# Mutations in a nanobody designed against RNA polymerase subunit beta

The starting design was a 124-residue nanobody (VHH), modelled with its CDR2 and CDR3 loops making most of the contact with the target. That target was DNA-directed RNA polymerase subunit beta from Pseudonocardiaceae, possibly a single domain of it.

Starting design: QVQLQESGGGLVQAGGSLRLSCTTSGFTFSSNIVSWFRQAPGEEREFVGAIFWEVGATDYADSVKGRFTISRDNAKNTFYLQMNSLKTEDTAVYYCAKISPDGSASDPDDVAYWGQGTQVTVSS

Target: MTTSTTGDPATRSDSTPEERCAFYRNEYCLPAAVDPVARRIVLPMGGLVGAVSMPHDLGRRVLAGLRVRMLAGPVIERPHTGRWTFITGPGHKPNEAVFADLLRFGASVAPLGDHIVLPSPDDERLGLWRWERKPTARGDFPPQSAVIATTRAMATSAAR

In CDR2, binder Phe52, Val55, Ala57 and Asp59 covered a helical patch formed by target Glu96, Phe99, Ala100 and Leu103, with help from Ile33 of CDR1. In CDR3, Pro101 rested on target Ala110 and Asp114, Asp102 paired with target Arg78, and backbone hydrogen bonds reached target Arg83 and Ser108.

Nothing was measured, and all structures and effects on binding were computed predictions. Numbering runs sequentially along each chain and follows no antibody scheme. Each candidate was made by mutating the best binder so far, called the template.

## Candidate 1: p.Ser31Val

Ser31 in CDR1 only grazed target Pro111 and Leu112. With valine there, the candidate scored below the template and was discarded. Val31 found no stable partner, and binder Ile33 lost its contact with target Leu103. In this template, the mutation probably added nonpolar surface without burying it.

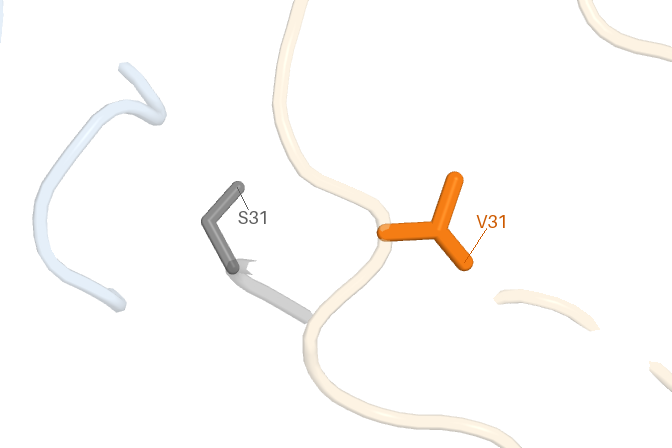
The p.Ser31Val site, with the old binder laid onto the new pose, the old side chain gray and the new one orange; target residues, otherwise blue, are too distant to appear. Each close-up shows one of several predicted models, with close polar atoms joined by dashes; the text counts only contacts that most of the models share.

## Candidate 2: p.Ala112Asp

Ala112 in CDR3 had no lasting contact with the target. The aspartate variant scored far below the template and was dropped. It could not be placed reliably on the target, so no contact explained the loss.

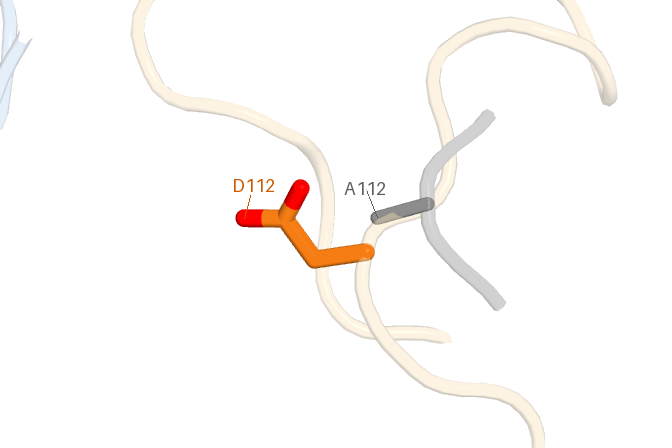
The p.Ala112Asp site, with no target residue near enough to draw.

## Candidate 3: p.Asp110Trp

Asp110 in CDR3 lightly touched target Thr81 and Arg83. Its replacement by tryptophan scored below the template, which was retained. The indole lay against target Arg78, Thr81 and Arg83, but the added packing may not have repaid the removal of a negative charge near two arginines.

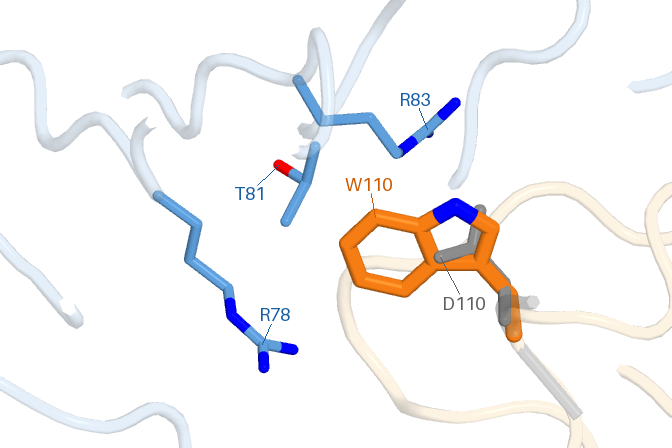
The p.Asp110Trp mutation with target Arg78, Thr81 and Arg83.

## Candidate 4: p.Glu54Arg/p.Pro101Phe

Glu54 in CDR2 had no consistent partner, whereas Pro101 sat against target Ala110 and Asp114. The pair scored far below the template and was rejected. No reliable pose emerged. Either the charge reversal or the exchange of a compact, rigid proline for a bulky ring could have been responsible.

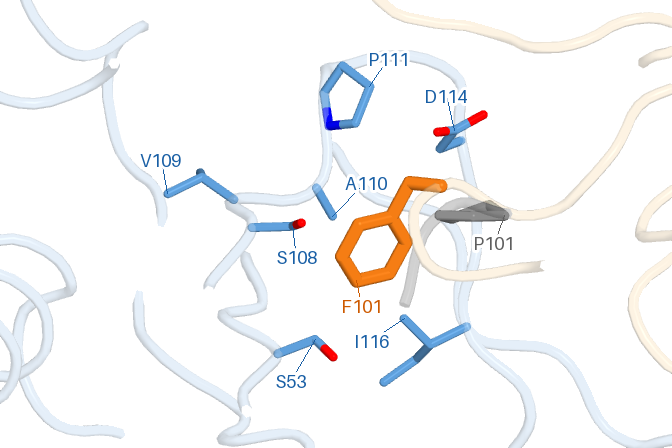
The p.Pro101Phe mutation among target residues including Ser108, Ala110 and Asp114.

## Candidate 5: p.Ser106Phe

Ser106 in CDR3 made no persistent target contact. Phenylalanine scored above it, and this candidate became the template. The new ring settled on target Gly106, in the loop following the helical patch. Glycine leaves its backbone accessible, which probably gave the flat ring a surface to cover.

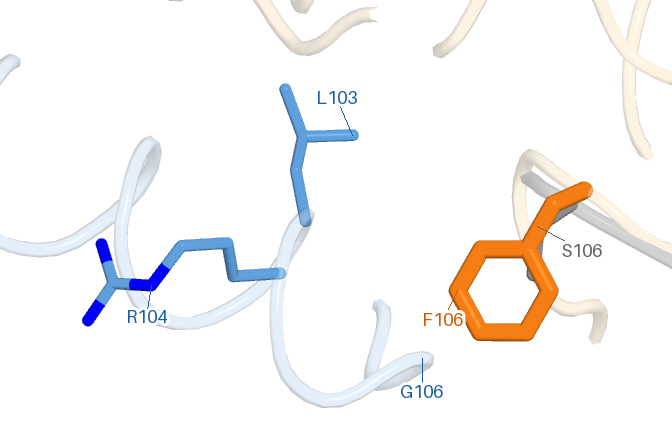
The p.Ser106Phe mutation with target Leu103, Arg104 and Gly106.

## Candidate 6: p.Ala112Asp

With Phe106 present, binder Ala112 still lacked a regular partner. Aspartate scored below the template and was not kept. It made no stable contact either, so any cost may have been indirect, perhaps through the shape or charge of CDR3.

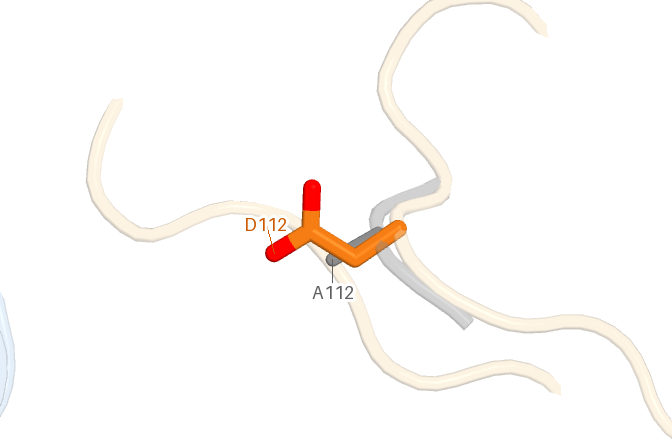
The p.Ala112Asp site, with no target residue in drawing range.

## Candidate 7: p.Ile33Leu/p.Ser100Leu

Ile33 leaned on target Leu103 and Ser108, while Ser100 in CDR3 had no firm contact. Together the two leucines scored above the template, and both were carried forward.

Leu33 merely brushed target Leu103 and Ser108, as Leu100 did target Arg78. Elsewhere, binder Asp110 gained a salt bridge to target Arg78, and binder Phe52 and Asp59 gained packing against target Ser108 and Leu103, respectively. Binder Pro101 lost a backbone hydrogen bond to target Ser108, and binder Ser104 eased off target Gly106. The benefit probably came from this resettling and could not be assigned to either leucine.

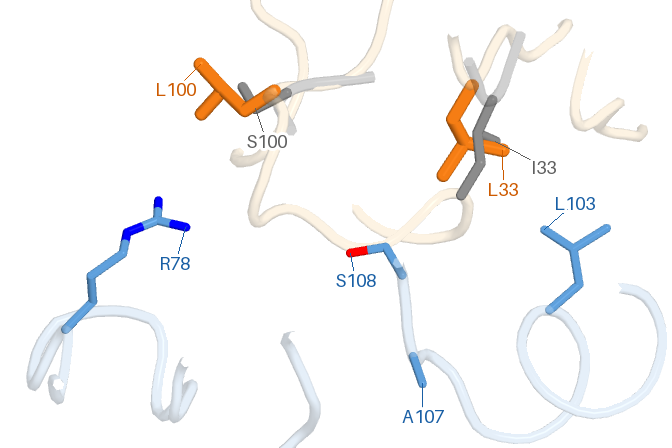
The p.Ile33Leu/p.Ser100Leu mutations with target Arg78, Leu103, Ala107 and Ser108.

## Candidate 8: p.Phe52Trp/p.Ala112Asp

Phe52 spanned target Phe99, Leu103 and Ser108, and binder Ala112 remained unengaged. This combination scored far below the template and was abandoned.

In a shifted pose, Trp52 kept only target Leu103, and binder Val55 left target Pro94 and Glu96. Binder Glu54 and Asp112 formed salt bridges with target Lys93 and Arg40, respectively, but Asp112 also approached the like-charged target Asp114. The indole may have been too large for the helical patch, although the aspartate had already been unfavorable alone.

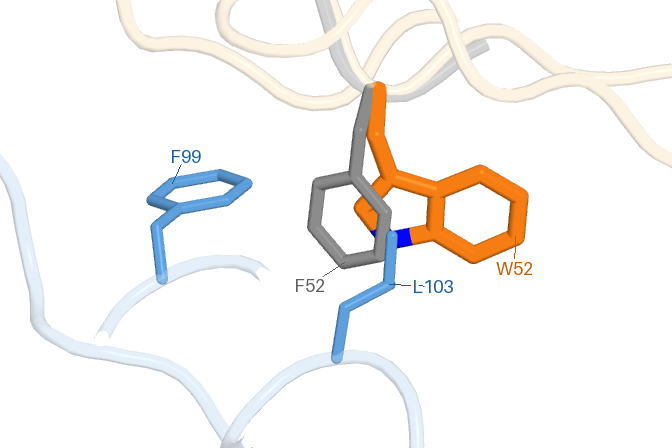
The p.Phe52Trp mutation with target Phe99 and Leu103, the old binder superposed on the new pose.

## Candidate 9: p.Phe106Ser

In the current template, Phe106 covered target Arg104 and Gly106. The reversion to serine scored far below it, so phenylalanine stayed. Ser106 held no contact, the pose shifted, and binder Phe52 came away from target Phe99 and Ser108. The ring at position 106 thus appeared to help orient the whole binder.

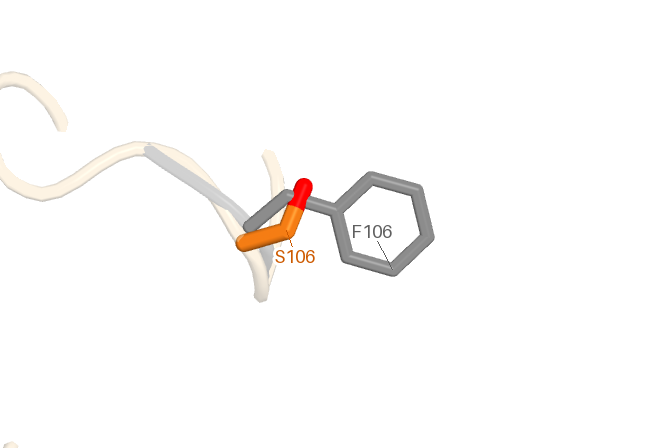
The p.Phe106Ser site, with the old binder superposed on the new pose and no target residue close enough to show.

## Candidate 10: p.Asp59Ala/p.Asp102Gln

Asp59 lay against target Leu103. Asp102 made a salt bridge with target Arg78 and a backbone hydrogen bond to target Arg83. Without the two acids, the candidate scored far below the template and was set aside.

Ala59 still reached target Leu103. Gln102 kept the backbone bond, met target Thr85, Ile116 and Trp129, and hydrogen-bonded to the backbone of target Val117, while binder Phe106 lost target Arg104. The missing salt bridge was the likeliest cause, though neither mutation was tested alone.

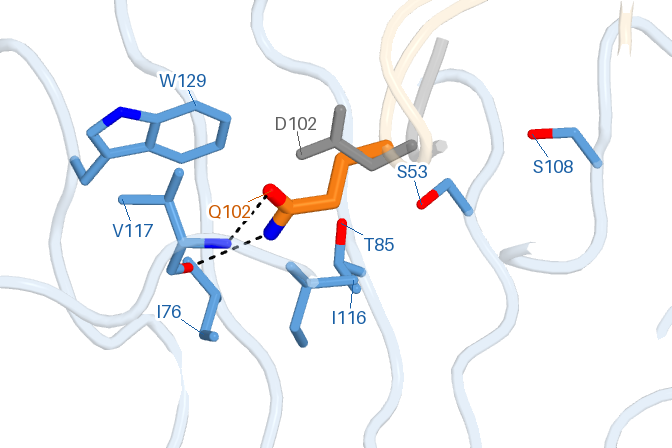
The p.Asp102Gln mutation among target residues including Thr85, Ile116, Val117 and Trp129.

## Candidate 11: p.Val55Ala/p.Ser104Leu

Val55 nestled against target Pro94, Glu96 and Phe99, and Ser104 in CDR3 skimmed target Arg83 and Gly106. The result scored far below the template and went no further. The binder adopted a different pose, with Ala55 just reaching target Leu103 and Leu104 against target Thr81. Lost packing in CDR2, added bulk in CDR3, or both may have displaced it.

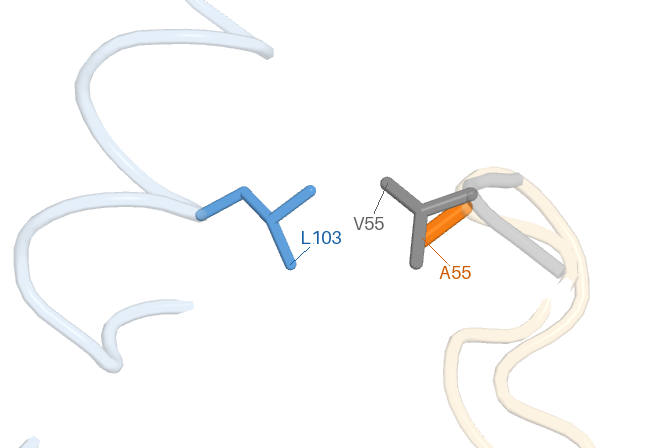
The p.Val55Ala mutation with target Leu103, the old binder laid onto the new pose.

## Candidate 12: p.Phe52Asp/p.Pro101Phe

Phe52 contacted target Phe99, Leu103 and Ser108, and Pro101 contacted target Ala110, Asp114 and His115. Scoring far below the template, the double mutant was rejected. Its placement was too uncertain to yield contacts. A carboxylate would be expected to suit the nonpolar patch poorly, but its effect could not be separated from the loss of proline.

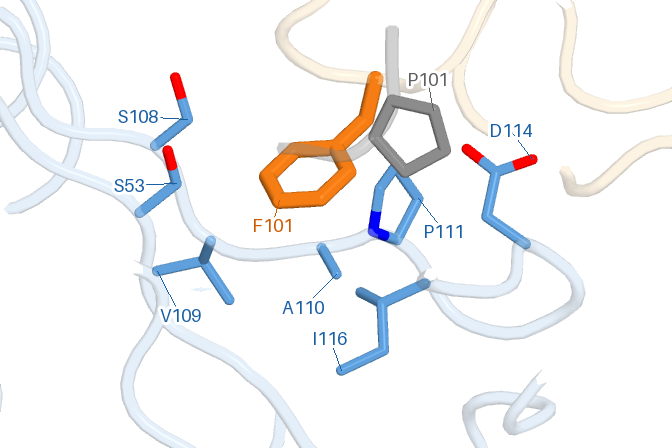
The p.Pro101Phe mutation with nearby target residues, including Val109, Ala110 and Asp114.

## Candidate 13: p.Ala112Asp

Binder Ala112, still without a steady partner, was mutated alone in the template carrying Leu33 and Leu100. Aspartate again scored below alanine and was dropped. Asp112 did not engage the target, and binder Ala57 lost target Glu96. These contacts offered no clear explanation.

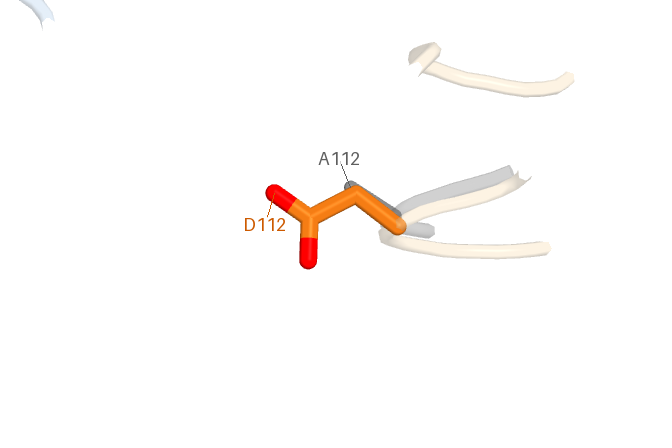
The p.Ala112Asp site, with the target too distant to be drawn.

## Candidate 14: p.Ser31Val

Ser31 still only grazed target Pro111 and Leu112. This time valine scored above the template and was adopted. Val31 packed against target Pro94 and Phe99, although binder Glu54 lost target Pro94 and binder Ala57 lost target Glu96. The mutations accepted since candidate 1 had probably brought this nonpolar surface within the valine's reach.

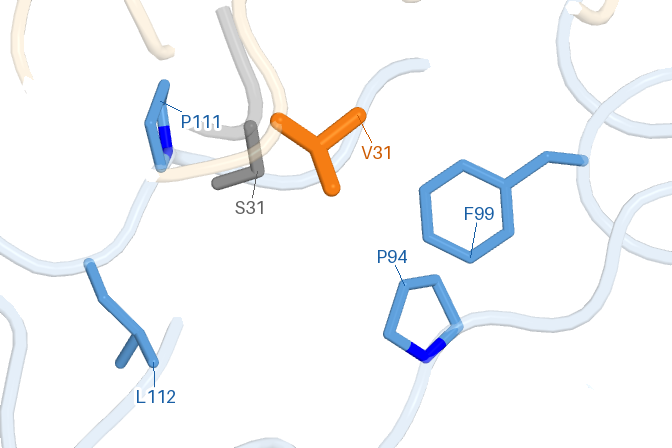
The p.Ser31Val mutation with target Pro94, Phe99, Pro111 and Leu112.

## Candidate 15: p.Pro101Phe

Pro101, which rested on target Ala110, Asp114 and His115, was now changed alone. The candidate scored below the template, and proline was kept. Phe101 lay against target Ser53, Ser108, Val109 and Ala110, but the pose shifted. Binder Phe52 lost target Phe99 and Leu103, and binder Val55 lost target Pro94. Accommodating the larger ring apparently cost CDR2 part of its hold.

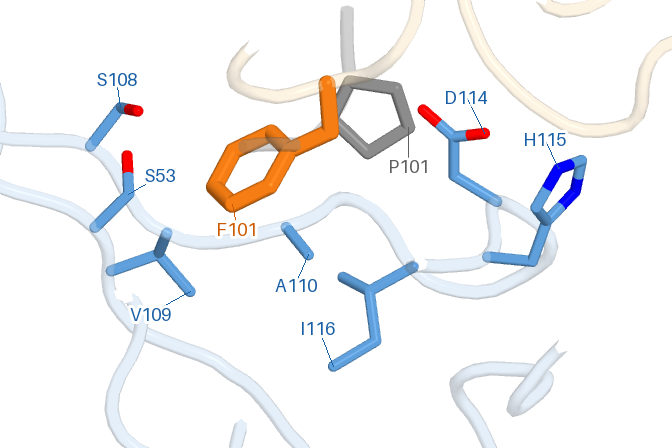
The p.Pro101Phe mutation among target residues including Ser53, Ser108, Val109 and Ala110.

## Candidate 16: p.Asp59Tyr/p.Phe106Gln

Asp59 touched target Leu103 and Arg104, and Phe106 covered target Gly106. The two mutations together scored far below the template and were not adopted. Tyr59 kept the same partners, and Gln106 hydrogen-bonded to the backbone of target Leu103 and Arg104, while binder Phe52 lost target Leu103. As in candidate 9, removing the ring at position 106 probably hurt, although the tyrosine may have contributed.

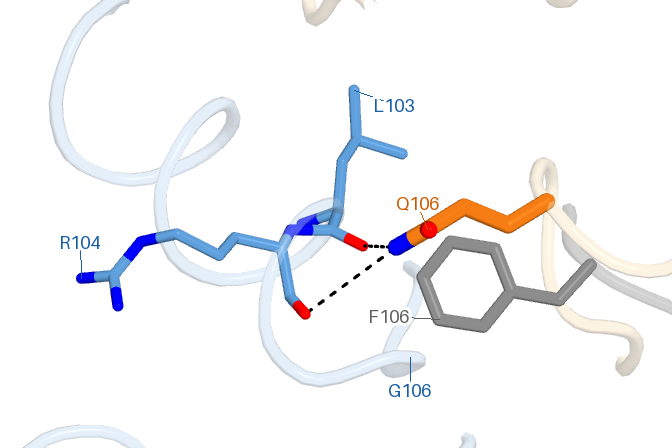
The p.Phe106Gln mutation with target Leu103, Arg104 and Gly106.

## Final design: p.Ser31Val/p.Ile33Leu/p.Ser100Leu/p.Ser106Phe

Candidate 14 was the best overall. It scored far above the starting design, and its interface was predicted with confidence.

Final sequence: QVQLQESGGGLVQAGGSLRLSCTTSGFTFSVNLVSWFRQAPGEEREFVGAIFWEVGATDYADSVKGRFTISRDNAKNTFYLQMNSLKTEDTAVYYCAKILPDGSAFDPDDVAYWGQGTQVTVSS

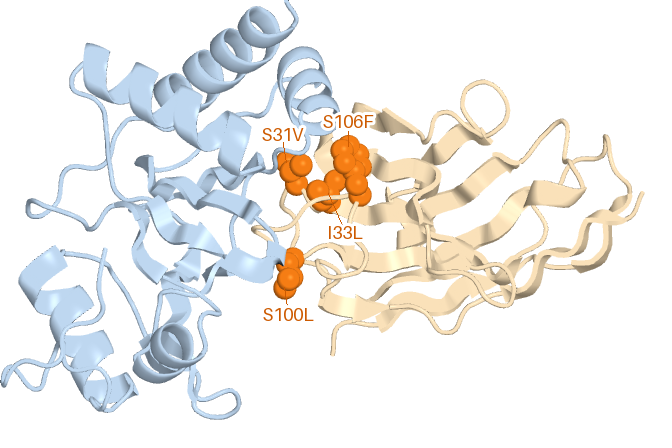
The whole final complex, with the target pale blue, the binder pale orange and the side chains that differ from the start as orange spheres.

The predictions favored nonpolar cover for target Pro94, Phe99 and Leu103, supplied by binder Phe52, Val55 and, in the later template, Val31. They also favored an aromatic ring at binder position 106 over target Gly106, and a compact proline at 101. Leu33 and Leu100 were supported only as a pair.

On the polar side, the preferred model matched charges, with binder Asp102 and Asp110 facing target Arg78 and binder Lys98 facing target Asp114. Binder Gly103 added backbone hydrogen bonds to target Arg83 and Ser108.

In the binder, the predictions disfavored aspartate at 112, tryptophan at 110, phenylalanine at 101 and serine at 106. Replacing Phe52, Val55 or Asp102 also looked unfavorable, though only paired mutations tested this. Overall, new contacts were favored when they extended the existing pose, and disfavored when they displaced it or removed an acid near target Arg78.